# Nanobody substitutions against a cullin neddylation domain

The target is a cullin neddylation domain-containing protein from Bilateria, and the sequence used may cover only one domain of it.

Target sequence: MHLITHLAQFQEEGEQVEKKVEEDRRYFTQAAIVRIMKSRKTCKHTMLVNDVIDMAKGRFKPPVSLIKRCIEVLIEKGYLERNPDDADEYNYLA

Starting nanobody (VHH), numbered sequentially like the target: QVQLQESGGGLVQAGSSLRLACAATGSGIVVFDMGWYRQAPGKQRGMVAIIKANGGTKYADSVKGRFTISRDNAKNTVYLQMNSLKPEDTATYYCHALIFVFPGGRLYEGDYWGQGTQVTVSS

Here is the predicted structure of the unmutated complex.
Amino acid sequence: MHLITHLAQFQEEGEQVEKKVEEDRRYFTQAAIVRIMKSRKTCKHTMLVNDVIDMAKGRFKPPVSLIKRCIEVLIEKGYLERNPDDADEYNYLA
Amino acid sequence: QVQLQESGGGLVQAGSSLRLACAATGSGIVVFDMGWYRQAPGKQRGMVAIIKANGGTKYADSVKGRFTISRDNAKNTVYLQMNSLKPEDTATYYCHALIFVFPGGRLYEGDYWGQGTQVTVSS
């Protein structure tokens, strides 16, 4: 009885830690993109992805899908835009 | 509000070791490069060691081989292991961090400094 209750609490705590880790990784990835774009002003998609992965070394390996989703969020928030003349390129707005 | 808190300073004899720690705290922060700087009376503040977000390190020539910088990203904490201390290492040691702040506003990057911790090395 008591052991089963502790195991269920342990599983719930593990799920909260995983959600916190995922949230932290999203924040880190967004901040990294802004830092790179603020410095470069204009950046090809592949270069931006590589720079984010390099910046995350020693922390985690960001999946490309996470980086793409974070780029989309930052475009929606107005930090960067797709270059209207080159779909593979982003411009820093903020 | 973002704070950097140093610890681990003290008075030691030459040849001894000390380990400094600095934790960055605050709501909605992402900590990138961190480092240690030092200032002795009558001198300018100078770089001691930097550790980049990706783990790359840089050291002042005067401390290479004796000091080691490291970080714990889960705790937003930087450490400086100081071995073979010399009287010339006597200084106030300051923590520095590049920090982005998220909640409640636009992304903002800033340079943050701790209050400093005294290291005194006697002969």
């Amino acid at each position: 009885m008591h052991l089963i209750t502790h195991l269920a609490q342990f599983q719930e705590e593990g799920e909260q830690v995983e959600k916190k880790v995922e949230e932290d990784r999203r924040y880190f990835t967004q901040a990294a993109i802004v830092r790179i774009m603020k410095s470069r002003k204009t950046c090809k998609h592949t270069m931006l992805v590589n720079d984010v992965i390099d910046m995350a070394k020693g922390r985690f390996k960001p999946p490309v899908s996470l980086i793409k989703r974070c780029i989309e969020v930052l475009i929606e928030k107005g930090y960067l835009e797709r270059n209207p003349d080159d779909a593979d390129e982003y411009n820093y707005l903020a | 509000q973002v704070q950097l808190q140093e610890s681990g300073g003290g008075l030691v004899q030459a040849g001894s070791s000390l380990r400094l720690a600095c934790a960055a705290t605050g709501s909605g922060i992402v900590v990138f490069d961190m480092g240690w700087y030092r200032q002795a009376p009558g001198k300018q503040r100078g770089m001691v060691a930097i550790i980049k977000a990706n783990g790359g390190t840089k050291y002042a020539d005067s401390v290479k081989g004796r000091f080691t910088i490291s970080r714990d990203n889960a705790k937003n904490t930087v450490y400086l292991q100081m071995n073979s201390l010399k009287p010339e290492d006597t200084a106030t040691y300051y923590c520095h961090a590049l920090i982005f702040v998220f909640p409640g506003g636009r992304l903002y990057e800033g340079d943050y400094w701790g209050q400093g911790t005294q290291v005194t090395v006697s002969s």

The site is mostly helical, comprising target residues Y27, F28, Q30, A31, A32, V34, R35, K38, D54, M55, L74 and K77, with K57, R59 and Y79 in loops. All structures and binding changes here are computed, not measured in the lab. Each candidate is built on the working design, the best so far, and compared with it.

Candidate 1. When V30P and R106N enter the working design, predicted binding declines sharply. Binder V30 (CDR1) normally rests against target Y27, F28 and A31, and R106 (CDR3) against target Y79. The variant has no reliable pose. Proline may distort the loop and asparagine may fall short of Y79, but the effects cannot be separated.

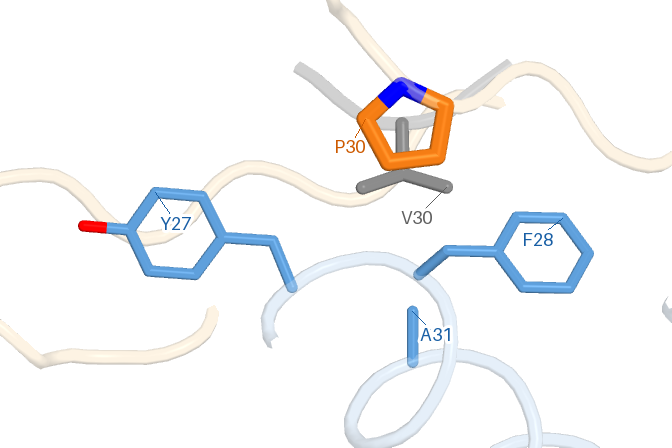
V30P beside target Y27, F28 and A31, with the old side chain gray, the new one orange and target residues blue. These views use one predicted model apiece and draw its polar contacts as dashes; the text counts only contacts that most of the models share.

Candidate 2. The D33Q, N54R, G55Y mutant is expected to bind far less avidly. Binder D33 (CDR1) forms a salt bridge with target R35, binder N54 (CDR2) hydrogen-bonds to target D54 and lies against M55, and binder G55 has no lasting contact. The variant cannot be placed with confidence. Losing the negative charge opposite R35 is one plausible cause.

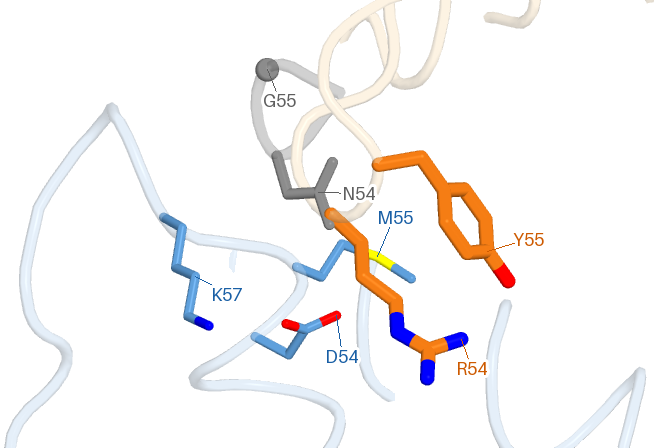
N54R and G55Y, laid onto the earlier pose, near target D54, M55 and K57.

Candidate 3. The A53I variant's predicted affinity decreases. This CDR2 alanine only grazes target R35, M55, K57 and R59, whereas isoleucine packs against F28 and R59. However, binder V31 loses its backbone hydrogen bond to target R59, binder N54 its bond to target D54, and binder F32 its contact with target F28. In this background, the bulk seems to displace more than it adds.

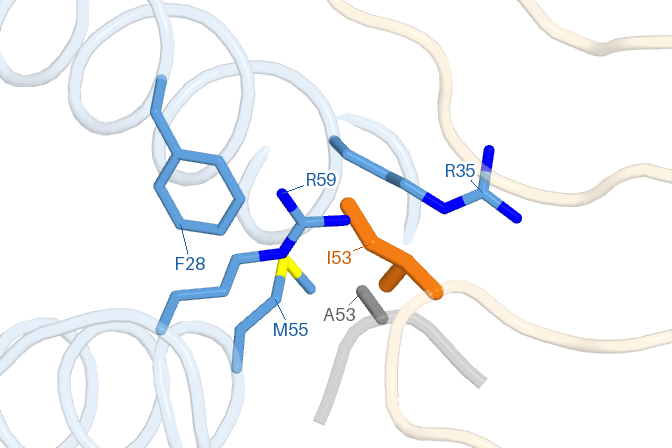
A53I among target F28, R35, M55 and R59.

Candidate 4. Relative to the working design, F100W with F102Y greatly weakens the modelled association. In CDR3, F100 covers target A31, V34 and R35, and F102 covers Y27 and A31. No dependable pose remains. A larger ring or an added hydroxyl may fit poorly against this helix face.

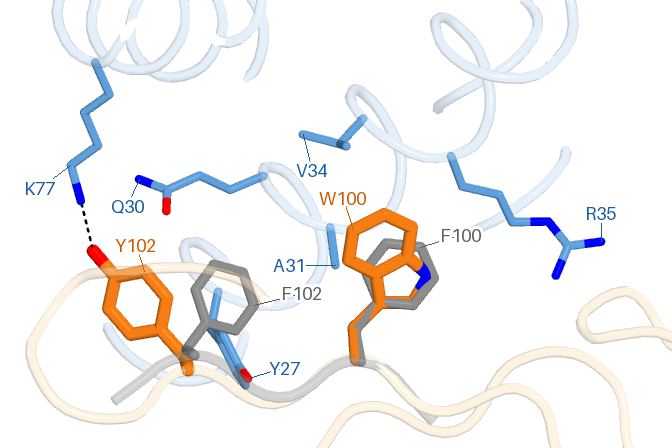
F100W and F102Y with target Y27, Q30, A31, V34, R35 and K77.

Candidate 5. In the D33Y, A53E, N54F variant, the predicted interaction is much weaker, and its placement is uncertain. The substitutions remove the charge paired with target R35 and the amide bonded to target D54, while putting an acid at the lightly touching binder position 53. Any of these could contribute.

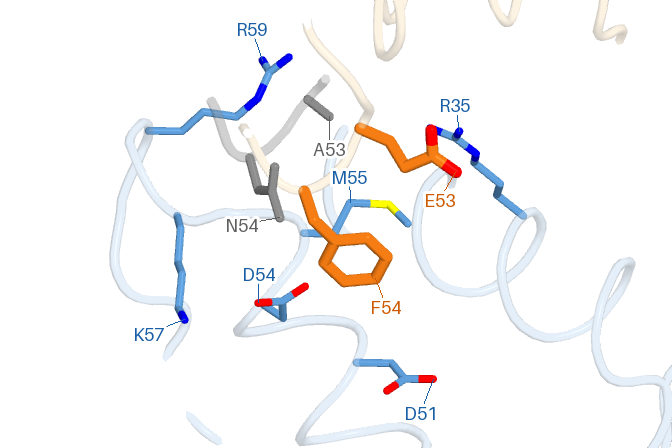
N54F and A53E, laid onto the earlier pose, near target R35, D54, M55 and R59.

Candidate 6. With V30Y, F32I and L107K introduced, computed binding falls steeply. Binder F32 (CDR1) spans target F28, A31, A32, R35 and M55, while L107 (CDR3) touches V34 and Y79 and makes a backbone hydrogen bond to Y79. No credible pose emerges. Enlarging binder V30, removing a ring and adding a charge probably disrupt the hydrophobic fit.

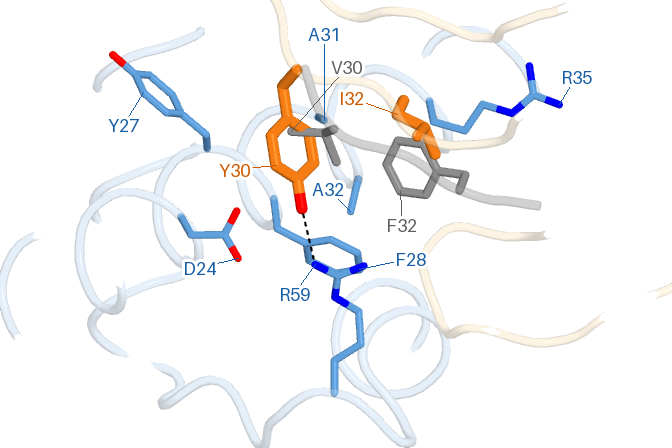
F32I and V30Y with target Y27, F28, A31, A32 and R35.

Candidate 7. The D33W, A53E, F102I mutant should, by prediction, bind much less tightly, and it has no trustworthy pose. Tryptophan cannot replace the salt bridge to target R35, and isoleucine lacks the flat ring that meets target Y27 and A31. The glutamate's share is unknown.

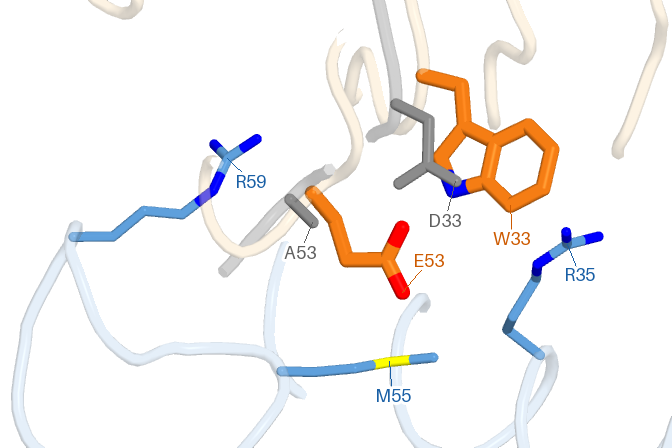
A53E and D33W near target R35, M55 and R59.

Candidate 8. Predicted affinity drops for the K52A variant. Neither lysine nor alanine at this CDR2 position touches the target consistently, so contacts do not explain the result.

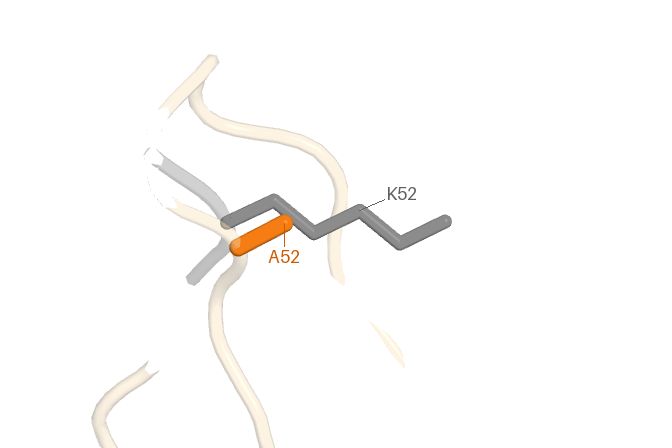
K52A, with no target residue close enough to be drawn.

Candidate 9. Compared with the working design, N54D with R106H weakens the predicted association. The new aspartate loses the hydrogen bond to target D54 and only brushes D54 and M55, plausibly because the two acids repel. The histidine hardly reaches target Y79. A new salt bridge from binder E109 to target K38 does not compensate.

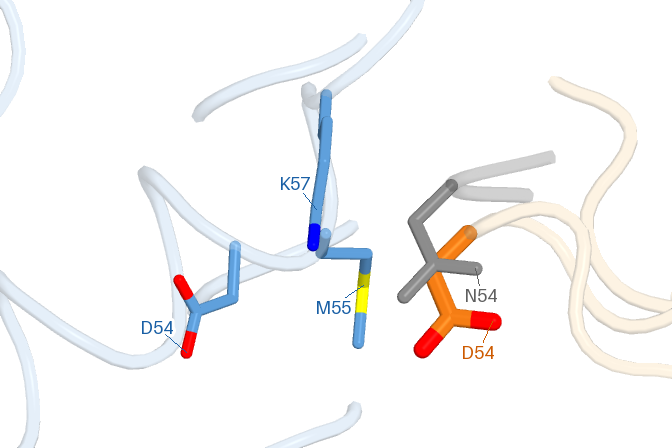
Binder N54D beside target D54, M55 and K57.

Candidate 10. In the F32Y, D33M, F102L variant, the modelled interaction is greatly weakened, leaving no reliable pose. A hydroxyl is added at the ring facing target F28 and A32, the partner of target R35 is neutralized, and the ring against target Y27 is removed. No single change can be blamed.

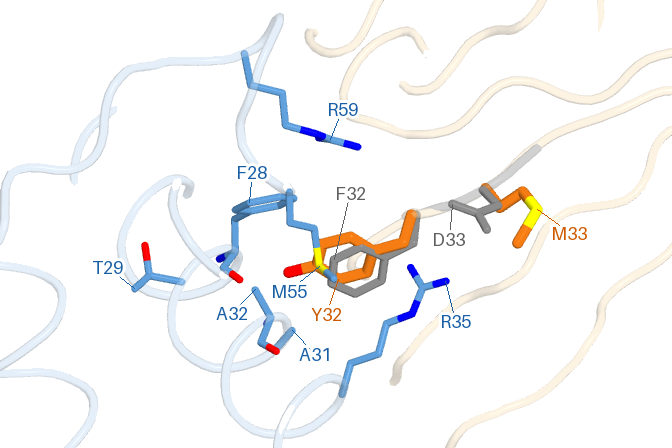
F32Y and D33M, laid onto the earlier pose, near target F28, A32, R35 and M55.

Candidate 11. When L98I is introduced, predicted binding improves. Both side chains at this CDR3 position only graze target R35, but binder E109 gains a salt bridge to target K38. The branched isoleucine may influence how the loop sits, an indirect effect at most. L98I is carried forward.

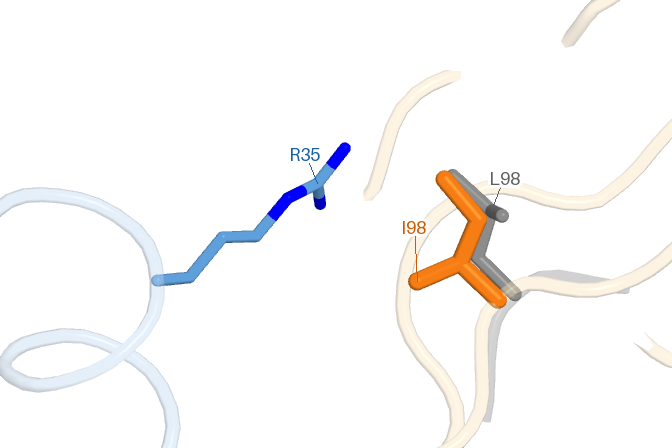
L98I beside target R35.

Candidate 12. The F32Y mutant is predicted to bind far less avidly. Tyrosine keeps the ring's contacts and adds hydrogen bonding to the backbone of target F28 and A32, yet binder V30 and F102 both lose target A31. Accommodating the hydroxyl may push these neighbours off the helix, so a new hydrogen bond is not necessarily a gain.

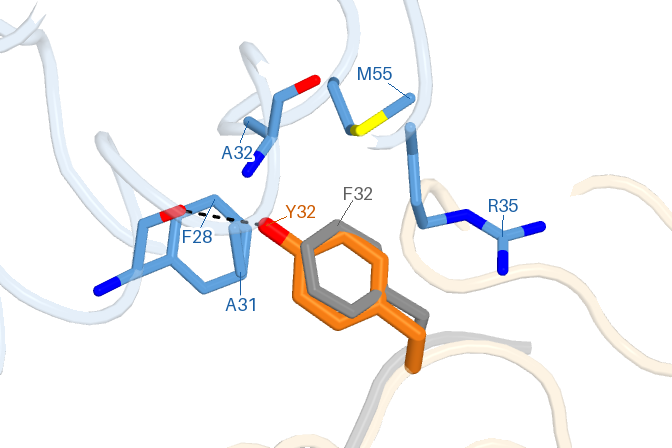
F32Y among target F28, A31, A32, R35 and M55.

Candidate 13. The A53I, L107I variant's computed affinity increases. Binder I53 now packs against target F28, M55 and R59. Binder I107 gives up target A31 but retains V34, Y79 and the backbone bond, and binder R106 gains a hydrogen bond to Y79. Binder V31 loses its bond to target R59, and binder F102 its contact with target A31. Since A53I alone fared worse in candidate 3, its effect may depend on I98 or I107, or L107I may supply the gain. Both substitutions are kept.

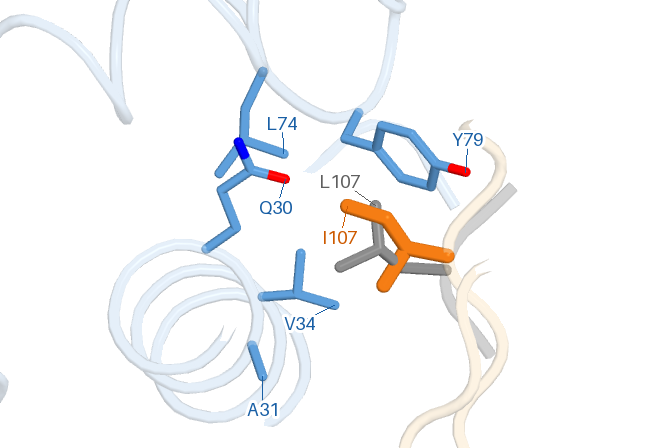
L107I with target Q30, A31, V34, L74 and Y79.

Candidate 14. Relative to the working design, V30D, I98L and G105A severely weaken the expected association, and the pose becomes uncertain. Aspartate puts a charge against target Y27, F28 and A31, and leucine undoes the isoleucine now resting on target R35. Alanine may also constrain CDR3 where the G105 backbone hydrogen-bonds to target K77.

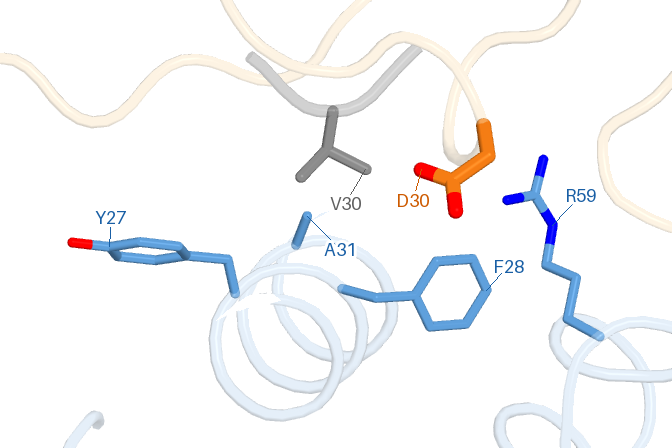
V30D, laid onto the earlier pose, near target Y27, F28, A31 and R59.

Candidate 15. In the I98E, V101I, P103A variant, the predicted interaction is strengthened. Binder E98 still lies against target R35 and adds a salt bridge to it. The other two CDR3 positions make no lasting contact before or after, though neighbouring F102 gains target Q30 and A31. Framework R71 no longer sits close to the like-charged target R59, while hydrogen bonds from binder N73 to R59 and binder R106 to target Y79 disappear. The salt bridge is an attractive explanation but is not isolated. All three substitutions join the working design.

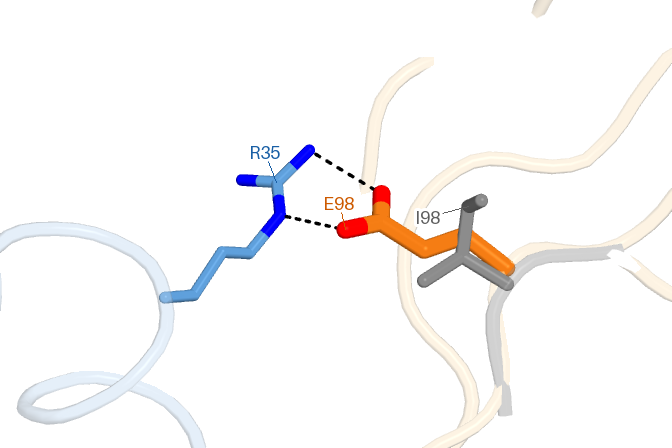
I98E beside target R35.

Candidate 16. When F32D and F100Y are introduced, modelled binding declines. The pose shifts: binder D32 pairs with target R35 but abandons F28, A31 and A32, and binder Y100 trades target A31 for K38. Binder D33 loses its salt bridge, E98 its packing against R35, and V30 its contact with target Y27. New contacts, from binder S27 to target D24 and from V30 to target A32 and R35, apparently cannot make up for these losses.

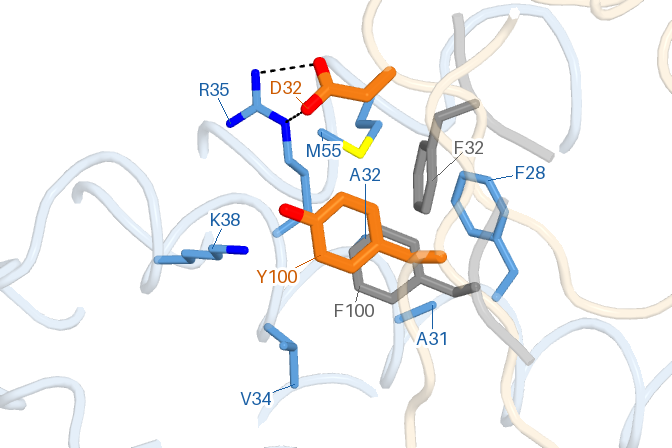
F100Y and F32D with target F28, A31, V34, R35 and K38.

Candidate 17. The G56N mutant is expected to bind about as well as the working design. This CDR2 position has no consistent target contact with either residue, which fits its tolerance. The substitution is not kept.

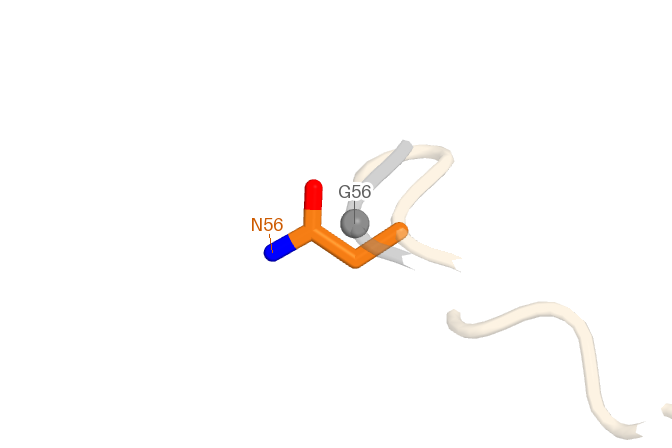
G56N, with no target residue within drawing range.

Candidate 18. The F32M, F100L, F102L variant's predicted affinity decreases greatly, and no credible pose remains. The rings covering the target helix from Y27 to R35 all become aliphatic chains. These are still hydrophobic, suggesting that shape and size also matter at one or more of the positions.

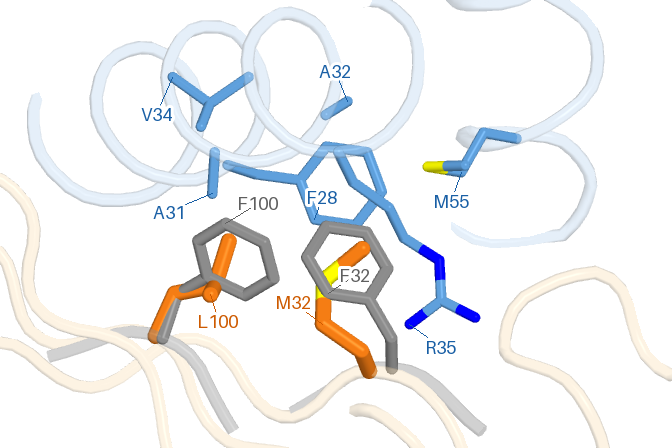
F32M and F100L with target F28, A31, A32, V34, R35 and M55.

Candidate 19. Relative to the working design, G28R greatly weakens the computed association. The CDR1 glycine makes no steady contact, while arginine forms a salt bridge with target E23 and leans on Y27. These gains do not explain the decline; the loop may need glycine's backbone freedom.

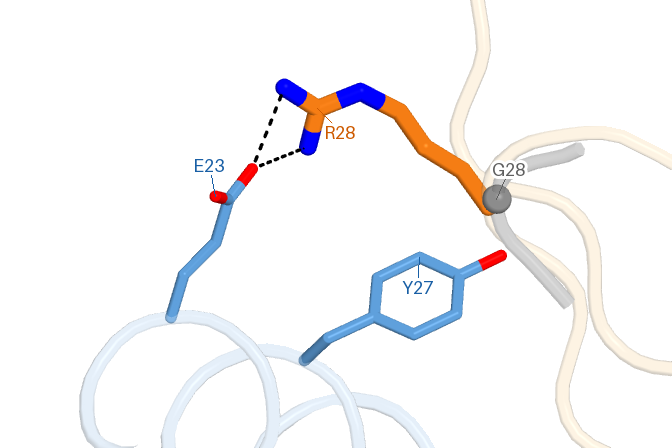
G28R beside target E23 and Y27.

The best design overall is candidate 15, which carries A53I, L98E, V101I, P103A and L107I relative to the start. It is predicted to bind far better, with a confidently modelled interface.

Final sequence: QVQLQESGGGLVQAGSSLRLACAATGSGIVVFDMGWYRQAPGKQRGMVAIIKINGGTKYADSVKGRFTISRDNAKNTVYLQMNSLKPEDTATYYCHAEIFIFAGGRIYEGDYWGQGTQVTVSS

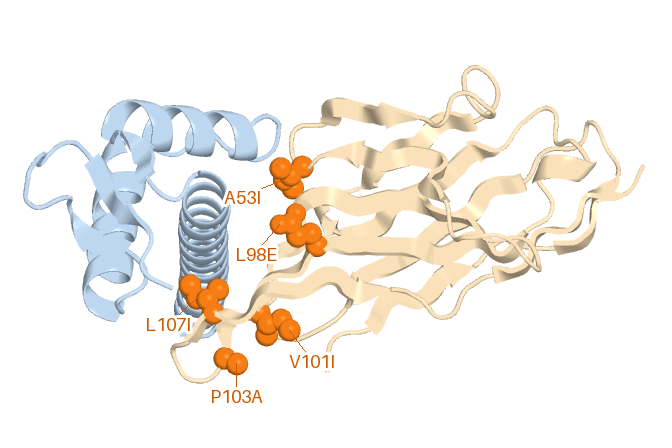
The final complex, with the target pale blue, the binder pale orange and side chains that differ from the start as orange spheres.

For this target, the predictions favor a close hydrophobic fit over the helix bearing Y27, F28, A31, A32 and V34, supplied by binder V30, F32, F100 and F102. They favor acids at binder 33 and 98 facing target R35, and at 109 facing target K38. At the edges, binder N54 offers a neutral hydrogen bond to target D54, binder I107 holds target Y79, and binder I53 covers target F28, M55 and R59, though I53 succeeds only alongside other changes.

The clearest changes to avoid, each tested alone, are F32Y, G28R and K52A. Combined substitutions also argue, less directly, against removing the charge at binder 33, replacing the interface phenylalanines or V30, and placing an acid opposite target D54.